Designing a minibinder against Tropheryma whipplei inorganic pyrophosphatase

The binder covers a surface of Tropheryma whipplei inorganic pyrophosphatase made of the enzyme's N-terminal segment, a short stretch of strand, nearby loops and a helix near the C-terminus. All structures here are computed, and each outcome rests on a prediction of the interface rather than a measured affinity.

Target sequence: MVRLRMQTLTAIVEIPRGSRSKYEIDKKTGRLFLDRVVSTAFGYPTNYGFIENTLALDGDPIDALILVQNQLFPGVALHIRPVGVLHMTDDGGEDDKVLCVALKDPYCDHINDLDDVPKHVLNQIEHFFQHYKDLEEGKWVKLGAWNGKDKAIEIITEGLSRFN

Starting binder, 81 residues: SENEKLLAFLKKLNKAIAEAEEKAKVDDEEAREILESIIEQLKNFELFGKEEAKEAAELLISFMNPKVRRMFEKLMKKYLN

This is the structural model for those sequences.
């Protein structure tokens, strides 16, 4: 008999929704650091962090945009499921952002795939990442396309495999 | 290779889950039939025989939307007990 129910995906929040403070968790020490205050007038459009135990092609964990009803504190871990991915490149290379929802948040239960996410939410995310580095010397962003849940899952599974 | 077989299995599993999620919008019985097929595939899964393959399949199942996940959990209880 196959016993299947014990594995879930975990994200760690670094930056609360609305924050202009770009926090980062040092993966070696676990300490929360202020990387910088973003120079734009806009705060982060979602709670933002990374998917635990993943390794993207750039050597960092996979970045997560986390849809959940409330703002979350930095350092909070939560169980998530993917619903899409925003592709982009920046001055550091490929920089995909996986769009996730909290696994057991009733306010997000209707969101199954990218098409279920309100268009104005996607537009706010695009606008933020398109512009959040505009005033920072030597930094740039080029947005790519959104893809749906299937592509996000592919990226996550490759990242989990790459991590070891 | 074993990695290629695992990736092919995970792609097939993910596609079946996505189909079940789509069908559950309009026909619960059709979605249930797909989920039963998934359970049968999981019972017969021998690729690697390793914890990593089991963990990967469990993770994909955790990505099911809430409605389909509840349907799947009910079916798993029925066929595992």

Each step edits the binder and compares the result with the incumbent, the best design so far.

Problem 1. Binder Ser62 packs against target Thr8, while loop residue Met64 grazes target Arg81 and Lys149. Is the variant with Ser62 to Gln and Met64 to Gln expected to keep, gain or lose binding?

Solution. It is likely to lose a great deal. No reliable bound arrangement emerges, so there are no new contacts to inspect, and this step alone cannot separate the two edits.

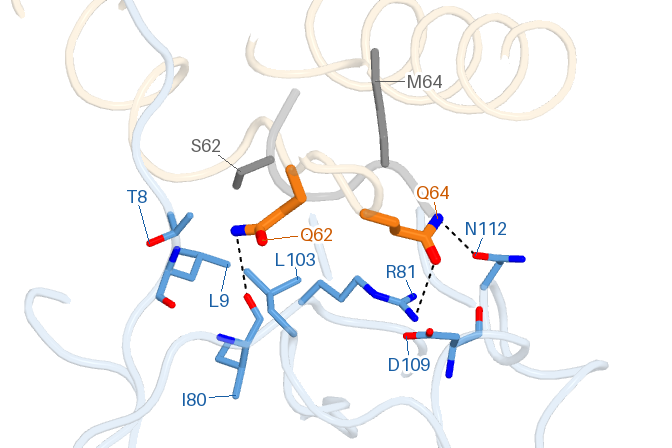
Ser62 to Gln and Met64 to Gln near target Thr8, Arg81 and Lys149, with old side chains gray, new ones orange and target residues blue. Here and below, any dashes link polar atoms that lie close in one sampled model; the description keeps to bonds found in a majority of the models.

Problem 2. Is predicted binding impaired by Met64 to Gln alone, at that lightly touching loop position?

Solution. Yes, severely, and again the binder cannot be placed with confidence. Methionine's slight contacts do not explain so large a loss; its nonpolar side chain may support the loop's shape.

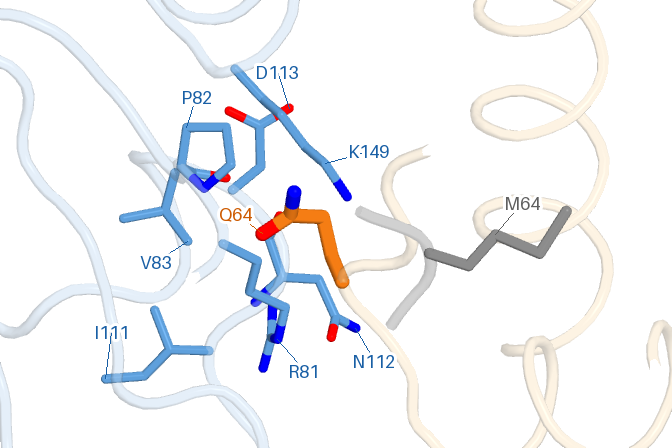
Met64 to Gln, laid onto the earlier design's pose, near target Arg81, Asn112 and Lys149.

Problem 3. Binder Asn3, in helix 1, has no lasting target contact, and Glu55, in helix 3, just brushes target Gln7. Do Asn3 to Lys and Glu55 to Asp cost us anything in predicted binding?

Solution. No, the model shows a large gain, and both edits enter the incumbent. Lys3 hydrogen-bonds to the backbone of target Asn164, and Asp55 packs on target Gln7. The binder also shifts: helix 1 picks up target Val2, Met6 and Thr157, while helix 3 gives up packing on target Leu4 and Thr8. The fuller engagement of helix 1 may explain the gain, though neither edit can claim it alone.

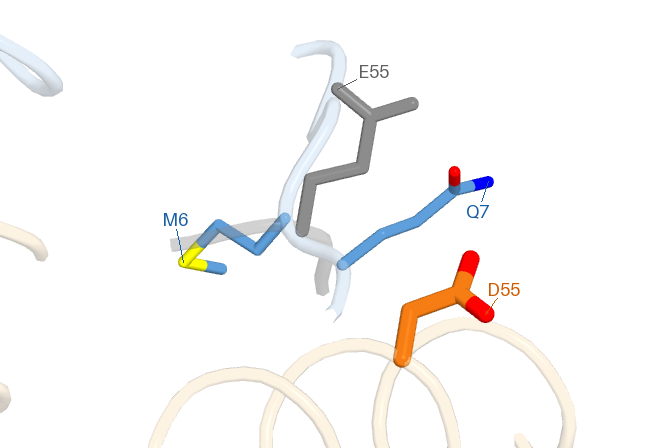
Glu55 to Asp beside target Met6 and Gln7, with the old binder laid onto the new pose.

Problem 4. Binder Asn14, in helix 1, packs on target Ile153 and hydrogen-bonds to target Thr157. Could Asn14 to Ile weaken the modelled interaction?

Solution. Unlikely; it should strengthen it, and Ile14 is carried forward. The hydrogen bond goes, but the packing on Ile153 stays, and binder Phe63 gains contact with target Leu9. A nonpolar side chain probably suits the hydrophobic Ile153 better than an amide does.

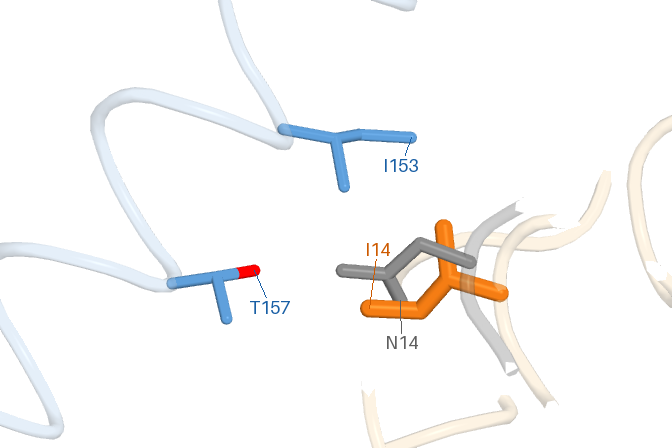
Asn14 to Ile beside target Ile153 and Thr157.

Problem 5. Binder Glu2 skims target Val2, and Ile61, in helix 3, packs on target Thr8 and Leu103. Does the variant with Glu2 to Pro and Ile61 to Ser show enhanced predicted affinity over the incumbent?

Solution. No, it is comparable, and the incumbent stays. Pro2 still skims Val2, whereas Ser61 makes no steady contact. The isoleucine's packing appears dispensable, unless the proline offsets its loss.

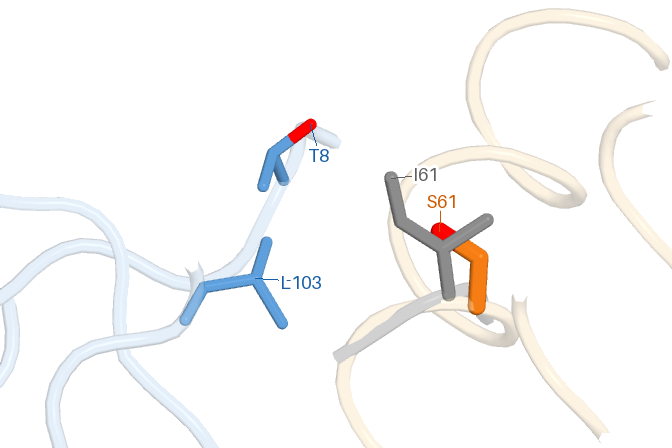
Ile61 to Ser near target Thr8 and Leu103.

Problem 6. Binder Glu51, in helix 3, makes no regular contact with the target. If we swap in Glu51 to Lys, is the binder predicted to hold on any differently?

Solution. Not really, and the edit is set aside. Lys51 also stays clear of the target, which is probably why reversing the charge matters so little.

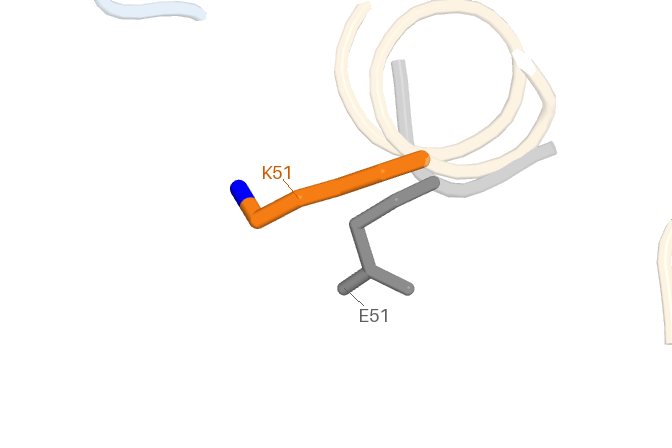
Glu51 to Lys, with no target residue close enough to draw.

Problem 7. Binder Glu33, in helix 2, likewise lacks a steady target partner. Should we expect Glu33 to Arg to keep, gain or lose binding?

Solution. It is likely to lose binding. Arg33 finds no partner either; elsewhere, binder Ala56 leaves target Met6 and Asp55 gains packing on target Gln7. These contacts offer no clear explanation, though the charge reversal might disturb the binder's own helices.

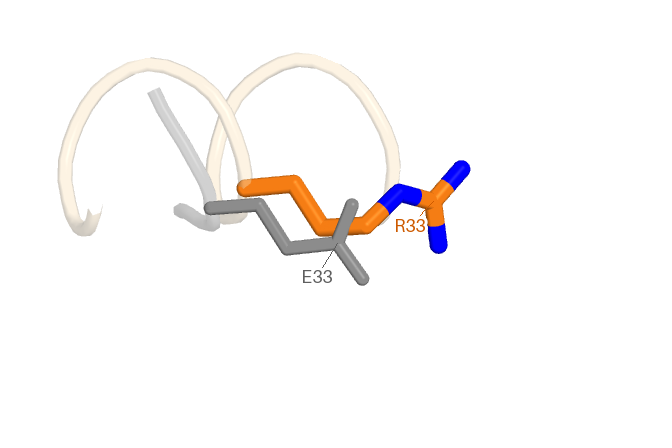
Glu33 to Arg, with no target residue in close range.

Problem 8. Binder loop residue Asn65 rests on target Asn112, and Glu73, in helix 4, forms a salt bridge with target Lys104. Is modelled binding impaired by Asn65 to Thr with Glu73 to Ile?

Solution. Yes, greatly. Thr65 still rests on Asn112, but Ile73 loses touch with the target. The salt bridge from binder Glu21 to target Lys149 also disappears, and binder Arg69 comes near the like-charged target Arg81. Poorer charge pairing is a plausible cause, although the threonine may contribute.

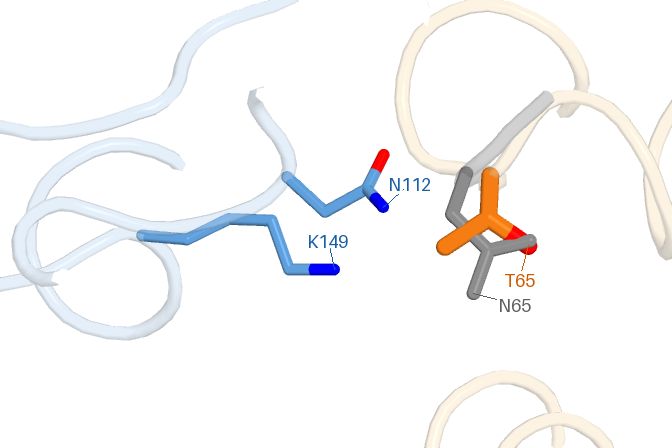
Asn65 to Thr near target Asn112 and Lys149.

Problem 9. Binder Leu35, in helix 2, has no persistent target contact. Does Leu35 to Gly cost us any predicted binding?

Solution. Yes, some is lost. Gly35 stays off the target too, yet helix 1 rearranges its contacts, with Lys3 leaving target Ser161 and Ile14 leaving target Ile153. Glycine favors helices poorly and removes nonpolar bulk, so it may loosen the fold that positions those residues.

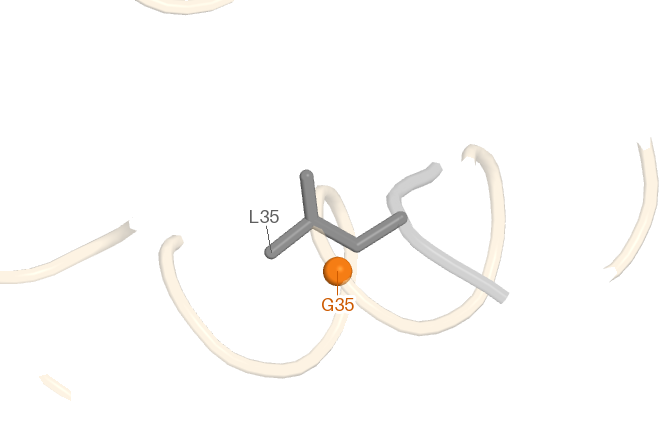
Leu35 to Gly, with no target residue near enough to show.

Problem 10. In helix 3, binder Ser62 packs on target Leu9 and hydrogen-bonds to the backbones of target Leu9 and Ile80. Binder Phe63 nestles among target Leu9, Pro82, Ile153 and Ile156, its backbone bonding to target Lys149. Could Ser62 to Val with Phe63 to His weaken the modelled interaction?

Solution. Yes, it likely weakens it drastically, leaving no trustworthy pose. Valine lacks serine's hydrogen-bonding hydroxyl, and histidine brings polarity into a hydrophobic pocket. Either could be responsible.

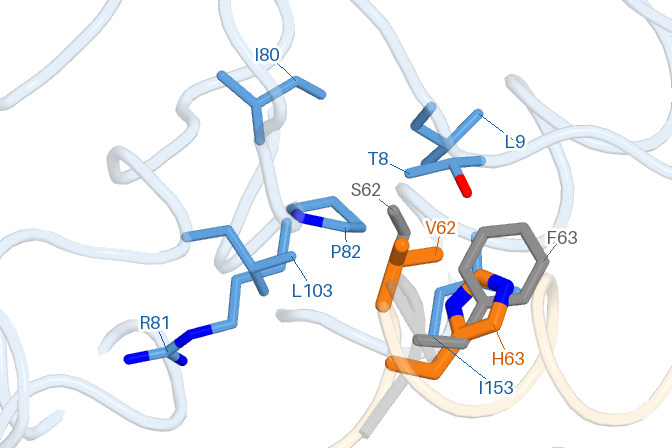
Ser62 to Val and Phe63 to His among target Leu9, Ile80, Pro82 and Ile153.

Problem 11. With binder Phe63 seated in that same pocket, does Phe63 to Trp alone enhance predicted affinity over the incumbent?

Solution. No, it is sharply diminished, and the model finds no convincing complex. Tryptophan is aromatic but larger and carries a polar NH, so the pocket seems to select for fit as well as hydrophobicity.

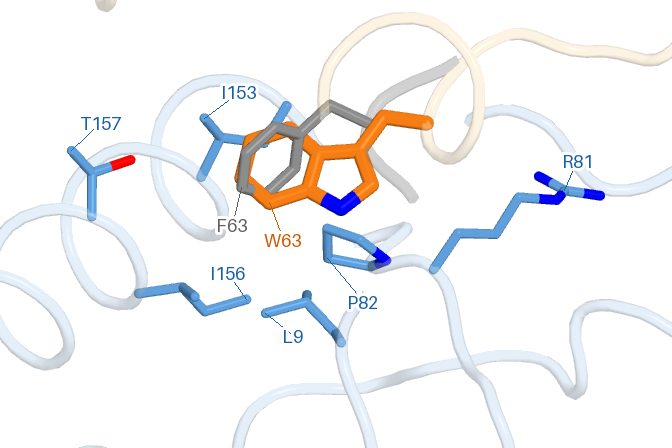
Phe63 to Trp among target Leu9, Pro82, Ile153, Ile156 and Thr157.

Problem 12. In helix 3, binder Ala56 packs on target Met6, and Glu58 hydrogen-bonds to target Thr8 through both side chain and backbone. With Ala56 to Gly and Glu58 to Val, is the binder expected to hold on differently?

Solution. Yes, its predicted hold weakens. Gly56 hardly reaches Met6, and Val58 lies against target Gln7 and Thr8 without the hydrogen bonds. Those losses could explain it, as could two residues less suited to a helix.

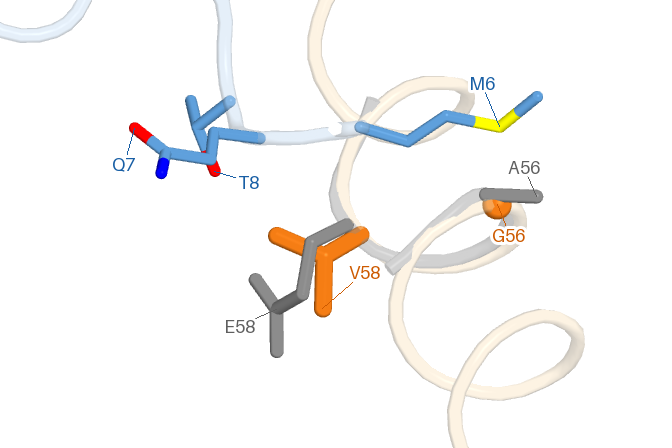
Ala56 to Gly and Glu58 to Val beside target Met6, Gln7 and Thr8.

Problem 13. In helix 1, binder Ile14 leans on target Ile153, and Glu21 forms a salt bridge with target Lys149. Is the variant with Ile14 to His and Glu21 to Phe expected to keep, gain or lose binding?

Solution. It is likely to lose heavily, with no dependable docking. Histidine may fit poorly against Ile153, and phenylalanine cannot form the salt bridge, but their shares of the loss are unknown.

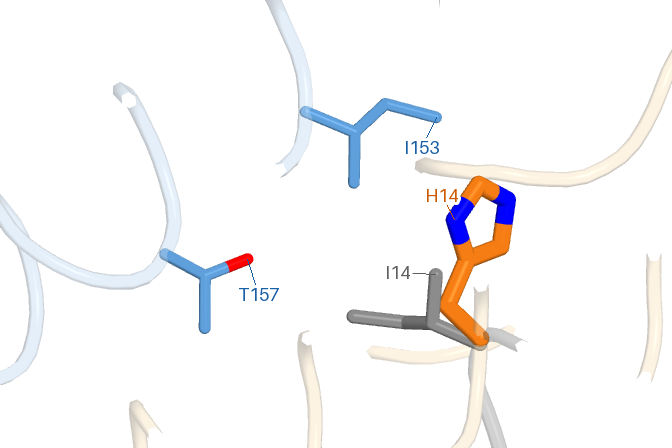
Ile14 to His, laid onto the earlier design's pose, near target Ile153 and Thr157.

Problem 14. Binder Leu6, in helix 1, packs on target Leu4, while Lys43, in helix 2, has no stable target contact. Is predicted binding impaired by Leu6 to Glu with Lys43 to Met?

Solution. Not at all; it is enhanced, and both edits join the incumbent. Glu6 packs on target Arg3 and Leu4, forms a salt bridge with Arg3 and hydrogen-bonds to the Leu4 backbone. Binder Lys3 adds hydrogen bonds to the backbones of target Met1 and Val2. Pinning down the target's N-terminus is the likely benefit, though Met43, still out of contact, could help indirectly.

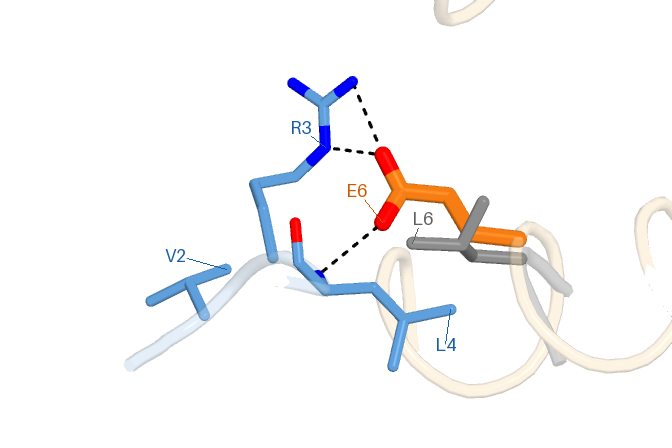
Leu6 to Glu beside target Val2, Arg3 and Leu4.

Problem 15. Binder Glu6 holds target Arg3 and Leu4, and Pro66, in helix 4, packs on target Arg81 and Asp109. Do Glu6 to Asp and Pro66 to Phe cost any predicted binding?

Solution. Yes, it falls. Asp6 keeps the salt bridge and hydrogen bond but trades packing on Arg3 for target Met6. Phe66 keeps Asp109, leaves Arg81 and bonds through its backbone to target Asn112. The shorter acid may fit less well, or helix 4 may miss the rigid proline at its start.

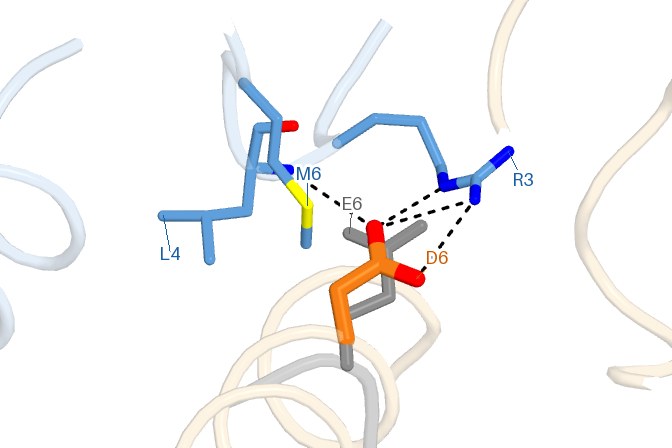
Glu6 to Asp beside target Arg3, Leu4 and Met6.

Problem 16. Binder Glu58 still bonds to target Thr8 through side chain and backbone. Could Glu58 to Asp weaken the modelled interaction?

Solution. Unlikely; it should stay similar, and the incumbent stands. Asp58 packs on Thr8 and keeps only the backbone hydrogen bond, which suggests that the side-chain bond is not essential.

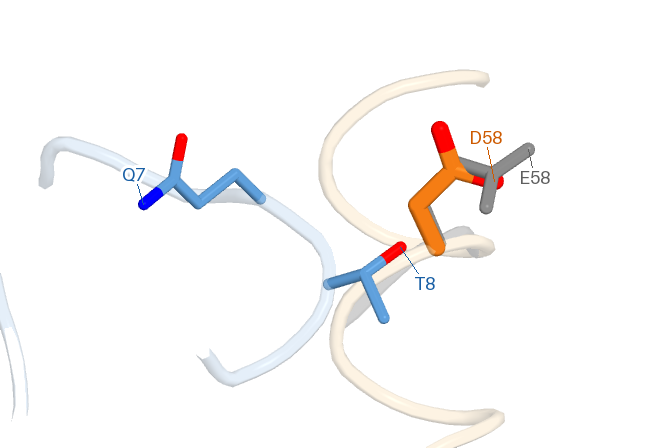
Glu58 to Asp beside target Gln7 and Thr8.

Problem 17. Binder Glu2 now lies against target Arg3, and Phe63 fills its pocket, also touching target Thr157. Do Glu2 to Pro and Phe63 to His enhance predicted affinity?

Solution. No, it is greatly diminished, and no credible pose remains. Histidine is the likelier cause, since Pro2 was tolerated in step 5 and every variant lacking Phe63 fares badly. Position 2 has a new partner since then, however, so the proline is not cleared.

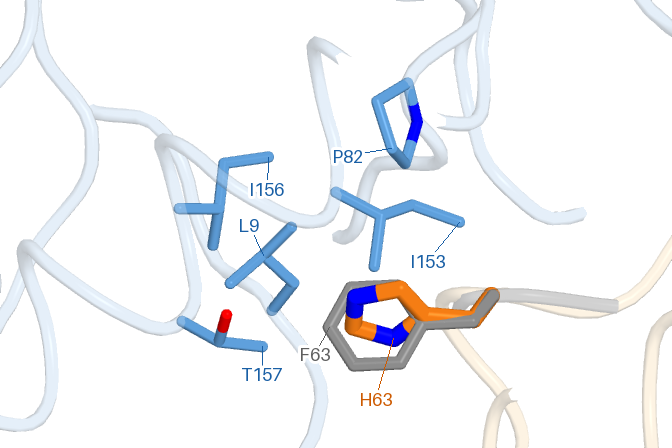
Phe63 to His, laid onto the earlier design's pose, among target Leu9, Pro82, Ile153, Ile156 and Thr157.

The best design is the incumbent from step 14, which carries Asn3 to Lys, Leu6 to Glu, Asn14 to Ile, Lys43 to Met and Glu55 to Asp. Its interface is modelled with confidence, and it is predicted to bind far better than the start.

Final sequence: SEKEKELAFLKKLIKAIAEAEEKAKVDDEEAREILESIIEQLMNFELFGKEEAKDAAELLISFMNPKVRRMFEKLMKKYLN

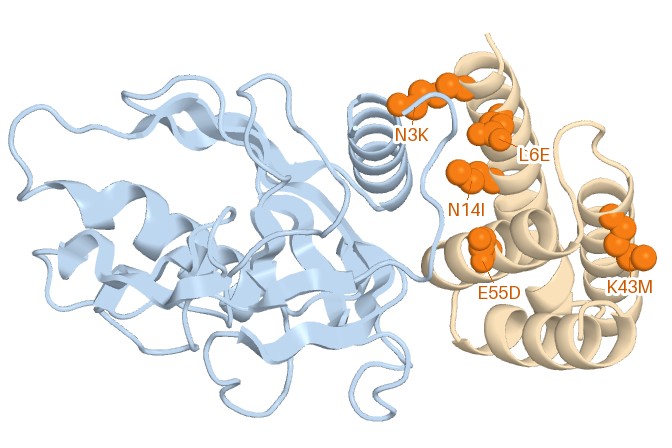
The final complex, with the target pale blue, the binder pale orange and side chains that differ from the start as orange spheres.

The predictions favor phenylalanine at binder position 63, in the hydrophobic pocket of target Leu9, Pro82, Ile153 and Ile156. It is flanked by Ser62, whose small hydroxyl side chain reaches the target backbone, and Met64, which may shape the loop. Along helix 1, they favor nonpolar Ile14 against target Ile153, with Lys3 and Glu6 securing the target's N-terminal segment, though those two arrived alongside other edits. Acids at binder positions 21 and 73 appear worth keeping opposite target Lys149 and Lys104, while position 58 accepts either acid.

The predictions argue against tryptophan, and probably histidine, at 63, glutamine at 64 and glycine in place of helical Leu35. Even positions off the interface need care: reversing the charge is tolerated at binder position 51 but lowers predicted binding at 33.